Interviewer: The target is 50S ribosomal protein L35 from Lentisphaerota: MATSTFRNKNMVRPKKSAAAKRQRVKAQKKRLVSLGMTQDSVAKLQSDDLRALLSHPKRLVKALEVQA

The starting antibody Fv, with heavy (HC) and light (LC) chains each numbered sequentially, is: VH: QVQLVQSGAEVKKPGASVKVSCKASGYTFTLYFMHWVRQAPGQGLEWMGRILPFNPVVKYAPRLQDRVTMTRDTSTSTVYMELSSLRSEDTAVYYCAREGVLSPSVFDVWGQGTTVTVSS VL: DVVMTQSPLSLPVTLGQPASISCKSSQSLLNSNGNNLLNWFQQRPGQSPRRLIYKASNRASGVPDRFSGSGSGTDFTLKISRVEAEDVGVYYCMQDLQLPFTFGQGTRLEIK

Predicted structure:
């Protein structure tokens, strides 16, 4: 085996910094606000909630229109 | 008009599982978290977990995460909480309560409660 | 976990007199928007809990104005200006800043 080569090929990609994660979350919250959510409501969302809502933006917008 | 209606009382033996339902009406089901909170006889309130029905996303209390499962059925606007490997300490009233996703409204509406009794 | 500590745990009150319940958290409940994520619930005998106060000081819809909440950071208070017979029950504070949501032990209010 090329064990060191194998480890390098399967080397974990550099983890994104805490700053990069904070910036991504901030951008996701901004997008949810632009779709019609309030800042107070997005402040309580965790990262997996943000991703879930943004994975179906047409469904989210439709739900926001019904509630309005 | 907003209502959370839970399934009826259950009597279970230790080691069994229980599945409690919470049917929502009068609001947009997928845009509210549904939480479960339990209360042992004569005791306080313990948060068990929540589900966001939109996708879904679940979060469980660490003390219960190995035994609790939350699911939903969007066609019936119903959330389910299943607790496995029941012990006598799980005897409690189990409540569902909602929290708004679009506007802050934590536990503004509660279900009527479901009594679960675990006895040998 | 954020630990919520209520005092007193038992509160006998003369009808028509004020009542005050303290809730302390093991860490600040102030969020990034400047809101204190502290709630008060009332549980009457045999009933589900009912929300009274959210964000430390905002009265929920339908809650009489004799109920008020105050405090910031780690120290919070629920006040009832004039206790009525219907106020009998157990009062809980709860933080919703972070999961798991945690409750105080409860304060049992009784008319003496």
């Amino acid at each position: 085996m090329a064990t060191s080569t194998f480890r390098n090929k399967n080397m974990v990609r550099p983890k994104k910094s805490a700053a990069a994660k904070r910036q991504r979350v901030k951008a996701q919250k901004k997008r949810l606000v632009s779709l019609g959510m309030t800042q107070d409501s997005v402040a309580k969302l965790q990262s997996d909630d943000l991703r879930a809502l943004l994975s179906h933006p047409k469904r989210l917008v439709k739900a926001l229109e019904v509630q309005a | 008009q907003v209502q959370l209606v839970q399934s009826g009382a259950e009597v279970k033996k230790p080691g069994a599982s229980v599945k409690v339902s919470c049917k929502a009406s009068g609001y947009t089901f997928t845009l509210y978290f549904m939480h479960w909170v339990r209360q042992a006889p004569g005791q306080g309130l313990e948060w068990m977990g929540r589900i966001l029905p939109f996708n879904p996303v679940v979060k469980y209390a660490p003390r219960l995460q190995d035994r609790v499962t939350m699911t939903r059925d969007t066609s019936t606007s119903t959330v389910y909480m299943e607790l496995s490997s029941l012990r006598s300490e799980d005897t409690a009233v189990y409540y569902c309560a909602r929290e708004g996703v679009l506007s802050p409204s934590v536990f503004d509406v509660w279900g009527q409660g479901t009594t679960v009794t675990v006895s040998s | 976990d954020v630990v919520m500590t209520q005092s007193p745990l038992s509160l006998p009150v003369t009808l028509g007199q004020p009542a005050s319940i303290s809730c302390k958290s093991s860490q600040s409940l102030l969020n990034s928007n400047g809101n204190n994520l502290l709630n008060w619930f009332q549980q009457r005998p045999g009933q589900s809990p009912r929300r009274l106060i959210y964000k430390a000081s905002n009265r929920a819809s339908g809650v009489p104005d004799r109920f008020s909440g105050s405090g910031s950071g780690t120290d919070f208070t629920l006040k009832i200006s004039r206790v009525e017979a219907e106020d009998v029950g157990v009062y809980y504070c709860m933080q919703d800043l972070q999961l798991p949501f945690t409750f105080g032990q409860g304060t049992r209010l009784e008319i003496k």

Designer: Every structure and binding outcome here is a prediction from a modelled interface, not a measurement.

Interviewer: What does HC Glu99 to Ile do?

Designer: Glu99, in CDR-H3, forms a salt bridge with target Lys44. Predicted affinity decreases sharply, and the mutant cannot be placed reliably. Removing a charge partner for that lysine is the likely cause.

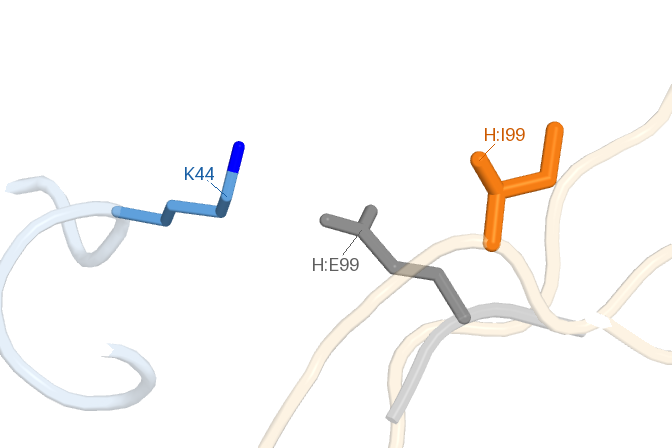
HC Glu99 to Ile beside target Lys44, with the old side chain gray, the new one orange and target residues blue. Only one of the repeated predictions is pictured each time, with dashes for its possible hydrogen bonds; the text counts only contacts that most of the models share.

Interviewer: And LC Asn33 to Phe?

Designer: This CDR-L1 asparagine grazes target Gln39, Asp40 and Ala43. The edit is predicted to be neutral. The ring rests against Gln39 and Ala43, apparently adding too little to matter.

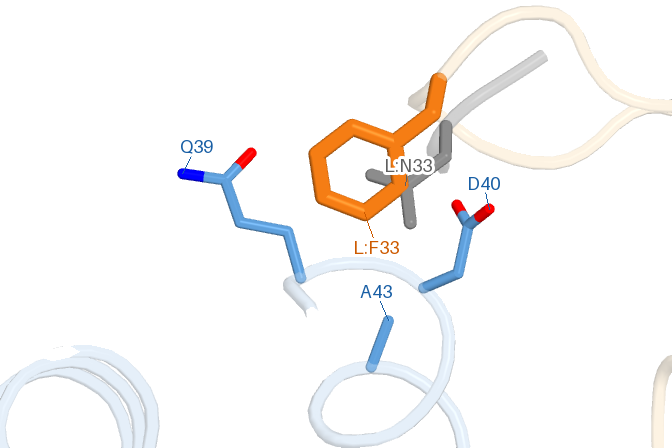
LC Asn33 to Phe near target Gln39, Asp40 and Ala43.

Interviewer: What about HC Leu102 to Tyr with LC Phe101 to Tyr?

Designer: Leu102 lies against target Met37, Leu64 and Gln67, with backbone hydrogen bonds to Thr38 and Ser41, while Phe101 skims target Lys44. The pair is predicted to boost binding and enters the parent sequence. HC Tyr102 keeps those partners and hydrogen-bonds to Gln67; LC Tyr101 hydrogen-bonds to Lys44. Either new hydroxyl could be responsible.

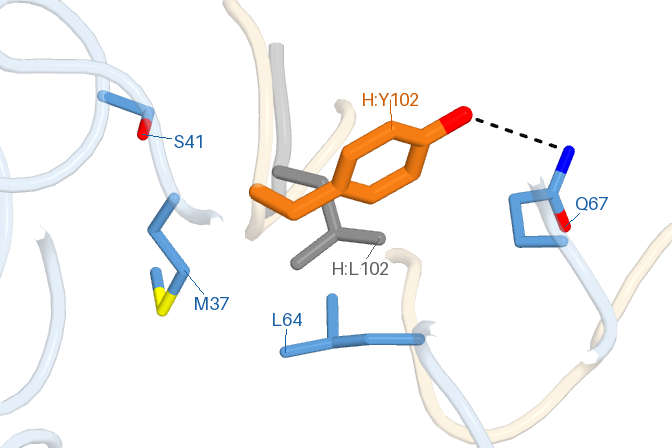
HC Leu102 to Tyr among target Met37, Ser41, Leu64 and Gln67.

Interviewer: HC Phe33 to Arg with HC Pro104 to Lys?

Designer: Phe33 covers target Leu45 and Asp49, and Pro104 meets target Asp40. This is a far poorer predicted binder, with no dependable binding geometry. Despite the nearby acids, positive charges may be unable to replace the rings' shape and rigidity.

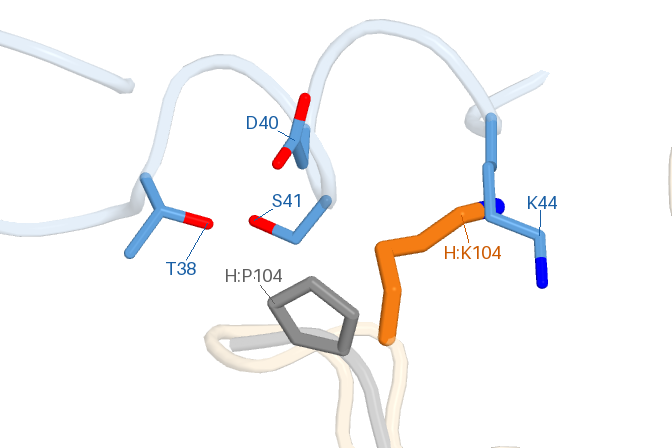
HC Pro104 to Lys, overlaid on the parent's pose, with target Thr38, Asp40, Ser41 and Lys44.

Interviewer: How about HC Val57 to Ile with HC Val106 to Lys?

Designer: Val57 sits against target Asp48, and Val106 just reaches target Lys44. Predicted affinity decreases greatly, leaving the pose uncertain. The new lysine might repel Lys44, though neither edit is isolated.

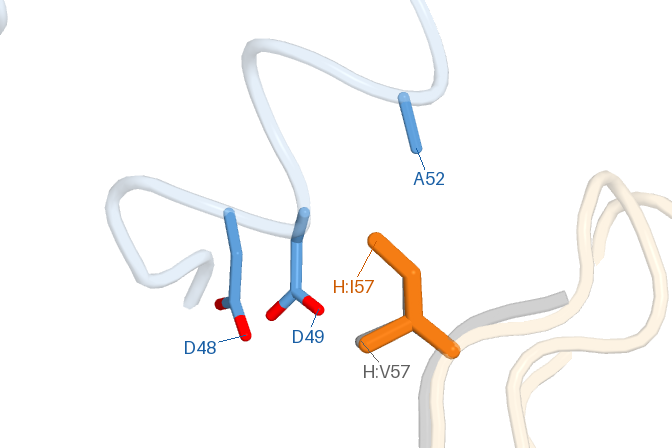
HC Val57 to Ile near target Asp48, Asp49 and Ala52.

Interviewer: In CDR-H2, HC Phe54 to Met with HC Asn55 to Ser?

Designer: Phe54 nestles among target Ala52, Leu53, His56, Arg59 and Leu60; Asn55 touches Ala52 and hydrogen-bonds to target Ser55. The pair is predicted to be deleterious. Methionine misses Ala52 and Leu60, and serine drops the hydrogen bond. The broad ring probably fills this patch better.

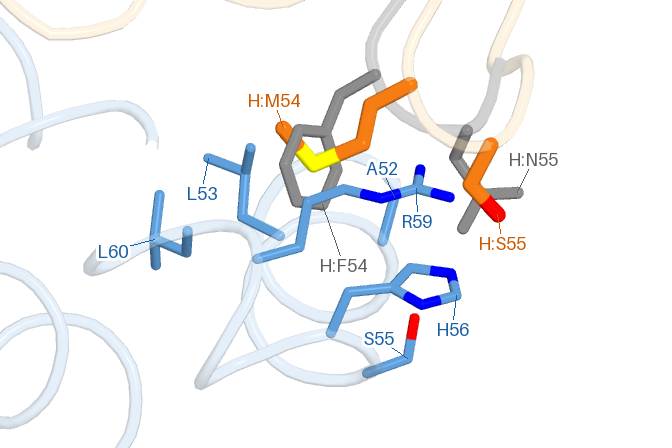
HC Phe54 to Met and Asn55 to Ser, with target Ala52, Leu53, Ser55, His56, Arg59 and Leu60.

Interviewer: HC Ser103 to Val?

Designer: Ser103 brushes target Thr38 and Ser41. Predicted affinity holds steady. Valine only grazes Ser41, so this side chain seems to contribute little.

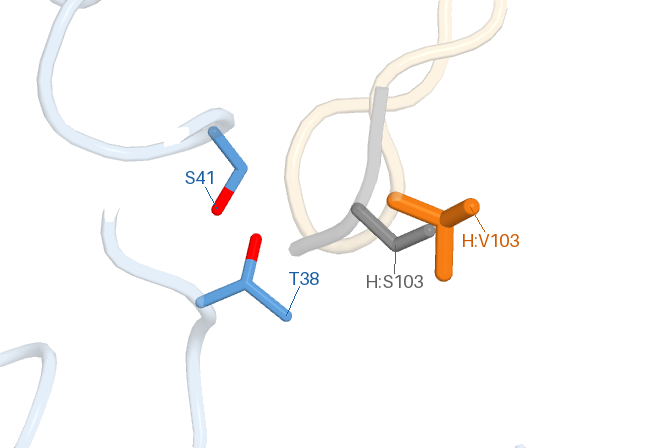
HC Ser103 to Val beside target Thr38 and Ser41.

Interviewer: What happens with HC Thr28 to Val?

Designer: Thr28, in CDR-H1, touches target Gln67 and makes side-chain and backbone hydrogen bonds to it. Predicted affinity increases, so Val28 joins the parent sequence. It keeps the backbone bond and also contacts target Val66, although HC Tyr102 loses its bond to Gln67. Trading a hydroxyl for a methyl plausibly suits that nonpolar neighbour.

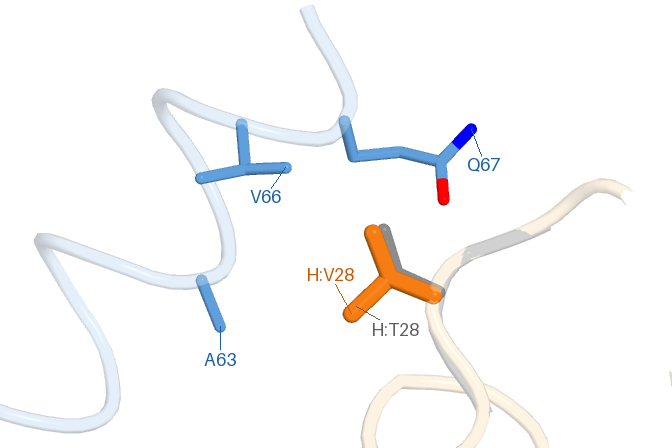
HC Thr28 to Val near target Ala63, Val66 and Gln67.

Interviewer: HC Leu31 to Trp with LC Asn33 to Arg?

Designer: Leu31 contacts target Ala63, Leu64 and Gln67; Asn33 now hydrogen-bonds to target Asp40 and the Gln39 backbone. Together the edits are predicted to diminish binding. Arginine gains a salt bridge to Asp40, but tryptophan trades Leu64 for Val66, and HC Val28 loses its contacts. The bulky ring may crowd it out.

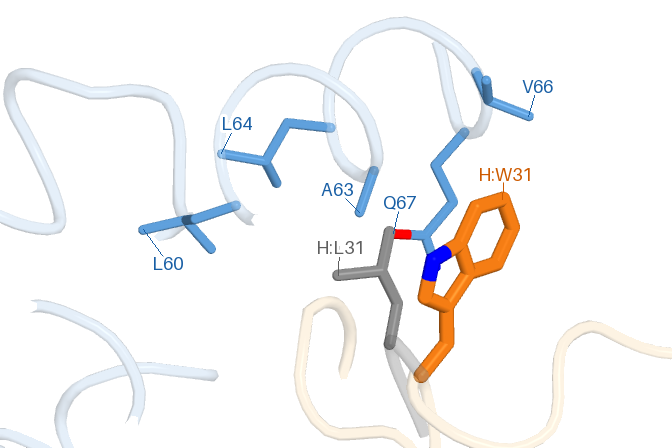
HC Leu31 to Trp among target Leu60, Ala63, Leu64, Val66 and Gln67.

Interviewer: And HC Tyr32 to Trp with HC Lys59 to Thr?

Designer: Tyr32 lightly touches target Gln67; Lys59 hydrogen-bonds to target Gln46 and pairs with Asp48. The mutant is a poorer predicted binder. Tryptophan bonds to Gln67 and threonine to Gln46, but the salt bridge goes, as does HC Val28's backbone bond. Either loss could contribute.

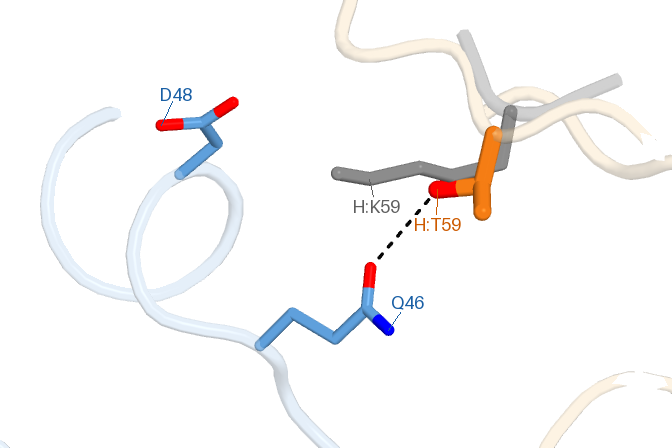
HC Lys59 to Thr beside target Gln46 and Asp48.

Interviewer: LC Leu99 to Asn?

Designer: This CDR-L3 leucine hardly reaches target Gln46. Predicted binding is essentially unchanged. Asparagine makes equally marginal contact, suggesting a peripheral position.

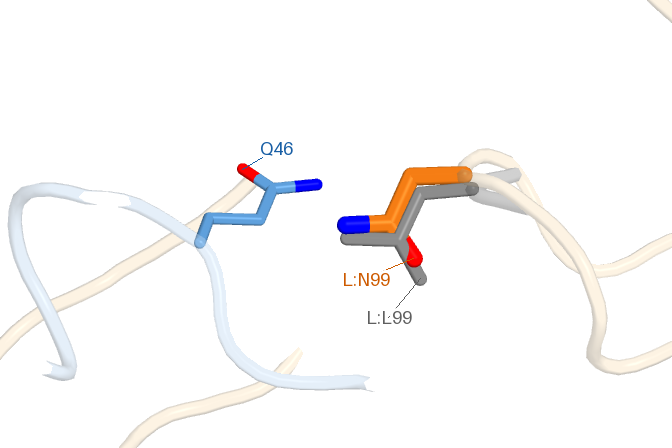
LC Leu99 to Asn beside target Gln46.

Interviewer: What of HC Tyr32 to Asp with HC Val101 to Tyr?

Designer: Tyr32 skims target Gln67, while Val101 rests on target Leu53 and has a backbone bond to Ser41. The pair is predicted to be strongly deleterious. Asp32 stays marginal, but the new tyrosine reaches target Met37, Leu64 and Gln67, and HC Tyr102 loses Met37. The adjacent tyrosines may compete, or losing ring 32 may unsettle the loops.

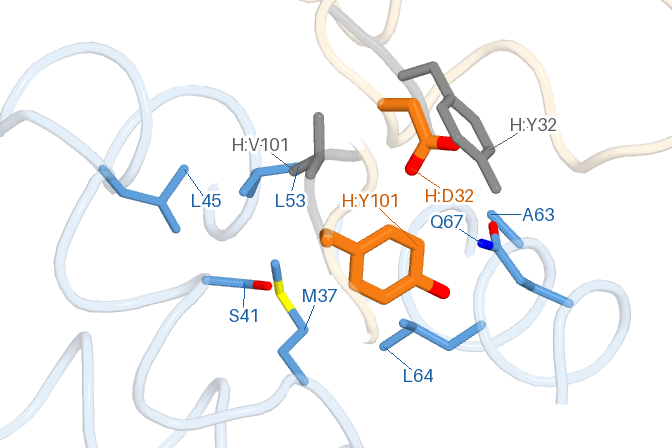
HC Val101 to Tyr and Tyr32 to Asp, with target residues including Met37, Leu53, Leu64 and Gln67.

Interviewer: HC Ser103 to Pro with LC Asn33 to Leu?

Designer: Ser103 grazes target Thr38 and Ser41, and Asn33 bonds to target Gln39 and Asp40. The combination is predicted to be neutral. Proline meets target Gln67 and leucine lies against Gln39 and Asp40, but HC Tyr102 loses its backbone bonding to Thr38. Gains and losses may cancel.

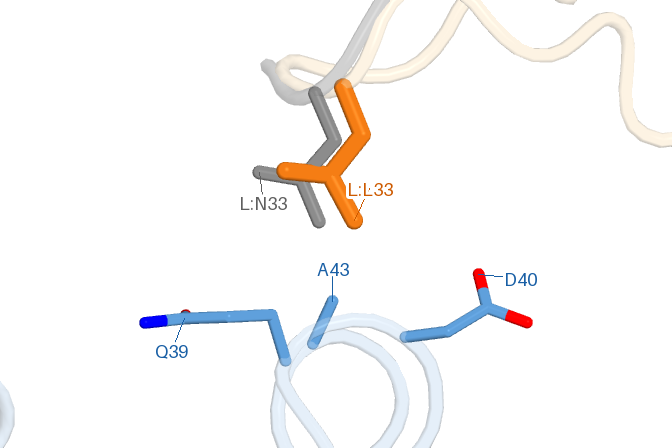
LC Asn33 to Leu near target Gln39, Asp40 and Ala43.

Interviewer: How does LC Asp96 to Gln fare?

Designer: Asp96, in CDR-L3, presses against target Lys44 in a salt bridge. Predicted affinity decreases. Glutamine scarcely touches the lysine, and LC Leu37 and LC Tyr101 lose their contacts with it. The negative charge probably holds Lys44 in position.

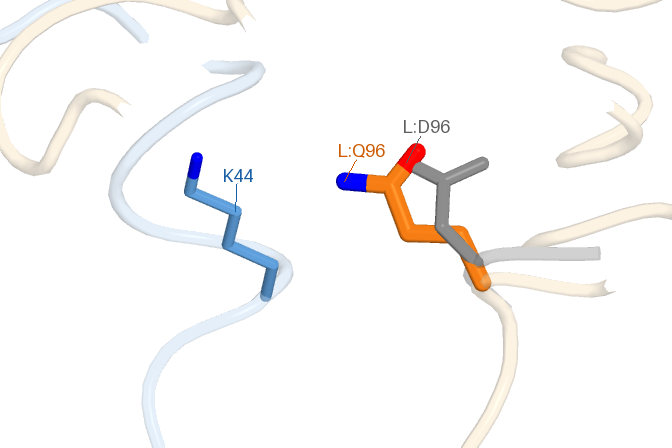
LC Asp96 to Gln beside target Lys44.

Interviewer: HC Gly100 to Ala with LC Asn33 to Leu?

Designer: Gly100 has no consistent target contact; Asn33 bonds to target Gln39 and Asp40. The pair is predicted to be beneficial, and both enter the parent sequence. Leucine again lies against those residues. Alanine makes no lasting contact, but HC Val101 shifts from target Leu53 to Met37, and HC Ser103 gains a backbone bond to target Ser41. Alanine may steady the loop, or proline may have masked a benefit from leucine earlier.

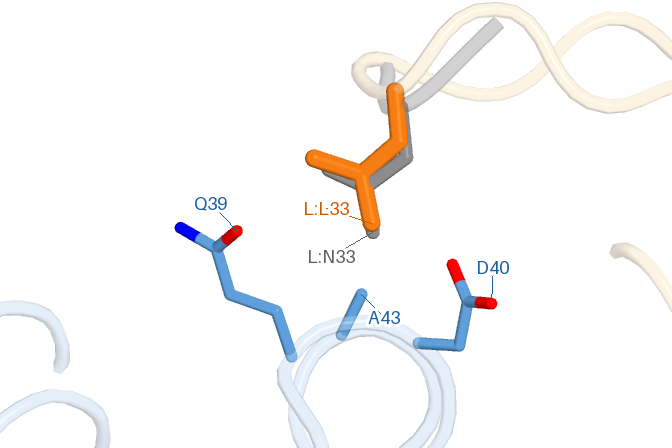
LC Asn33 to Leu with target Gln39, Asp40 and Ala43.

Interviewer: And HC Arg50 to Ser with HC Asn55 to Ser?

Designer: Arg50 forms a salt bridge with target Asp49; Asn55 contacts target Ala52 and Ser55. Predicted affinity stays level. The bridge and the hydrogen bond to Ser55 disappear, but HC Lys59 picks up Asp49, perhaps compensating. This also points toward HC Phe54 as the costlier loss earlier.

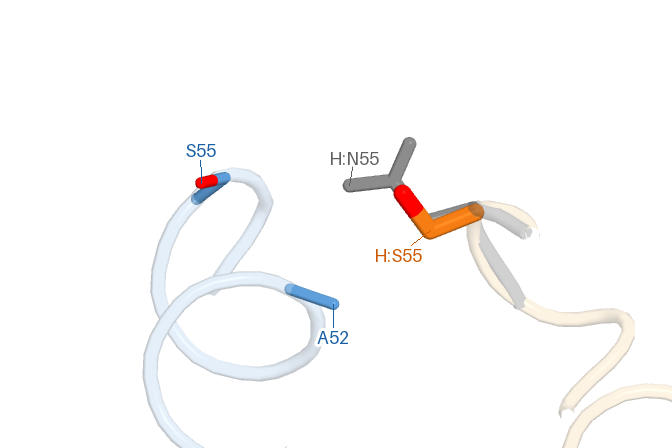
HC Asn55 to Ser beside target Ala52 and Ser55.

Interviewer: HC Tyr32 to His with HC Val57 to His?

Designer: Tyr32 brushes target Gln67, and Val57 leans on target Asp48. The edits are predicted to diminish binding. His32 remains marginal, His57 adds a hydrogen bond to Asp48, and HC Leu31 loses Gln67. The contacts offer no clear explanation.

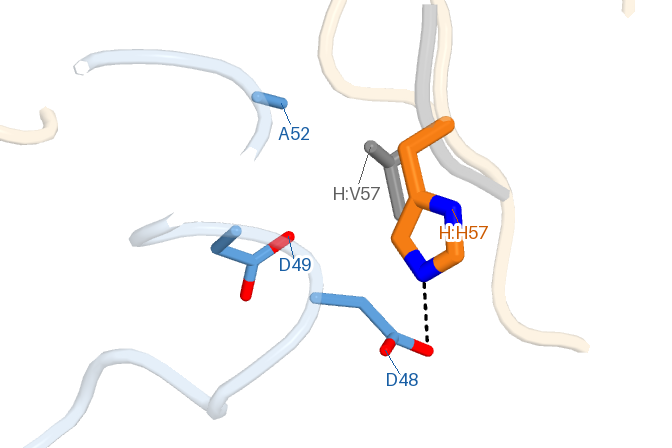
HC Val57 to His near target Asp48, Asp49 and Ala52.

Interviewer: What about HC Lys59 to Asn with LC Lys55 to Tyr?

Designer: Lys59 engages target Gln46 and Asp48, and Lys55 pairs with target Asp40. The mutant is predicted to be neutral. Both salt bridges vanish; asparagine grazes target Asp49 and tyrosine rests on Asp40. Those bridges may be worth little, or the ring may compensate.

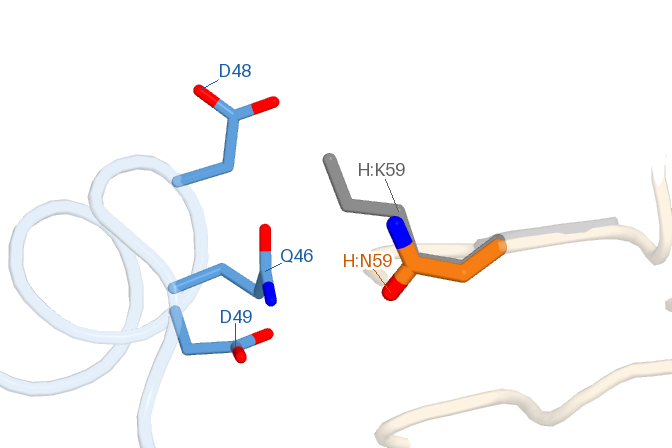
HC Lys59 to Asn near target Gln46, Asp48 and Asp49.

Interviewer: Which design comes out best?

Designer: The one carrying HC Thr28 to Val, Gly100 to Ala and Leu102 to Tyr, plus LC Asn33 to Leu and Phe101 to Tyr. It is a far better predicted binder than the start, with a confidently modelled interface: VH: QVQLVQSGAEVKKPGASVKVSCKASGYVFTLYFMHWVRQAPGQGLEWMGRILPFNPVVKYAPRLQDRVTMTRDTSTSTVYMELSSLRSEDTAVYYCAREAVYSPSVFDVWGQGTTVTVSS VL: DVVMTQSPLSLPVTLGQPASISCKSSQSLLNSLGNNLLNWFQQRPGQSPRRLIYKASNRASGVPDRFSGSGSGTDFTLKISRVEAEDVGVYYCMQDLQLPYTFGQGTRLEIK

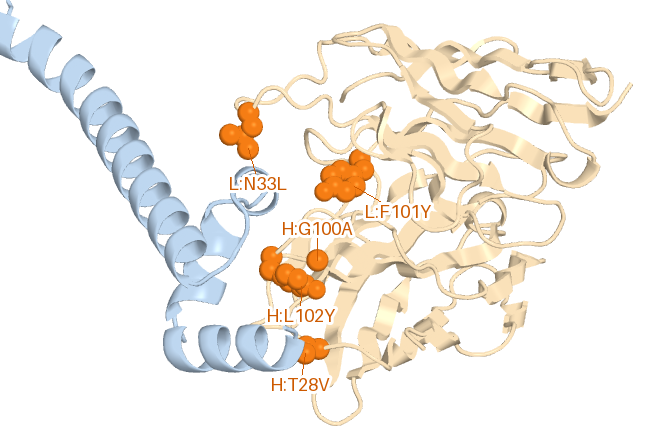
The final complex, with the target pale blue, the binder pale orange and changed side chains as orange spheres.

Interviewer: So what does this target want from a binder?

Designer: The predictions favor acidic side chains at HC 99 and LC 96 around target Lys44, with LC Tyr101 adding a hydrogen bond. They also favor fitted nonpolar contacts: HC Phe54 against target Leu53 and Leu60, HC Tyr102 against Met37 and Leu64, and the smaller HC Val28 and Leu31 along target Ala63 to Gln67. CDR-H3 backbone bonds to target Thr38 and Ser41 complete the fit, and HC Ala100 and LC Leu33 are favored as a pair.

Salt bridges to target Asp40, Asp48 and Asp49 look more replaceable than those to Lys44. The clearest thing to avoid is removing either of that lysine's acidic partners. Paired edits also caution, less decisively, against positive charge near it, bulky rings at HC 31 or 101, and replacing HC Tyr32, Phe33, Phe54 or Val57.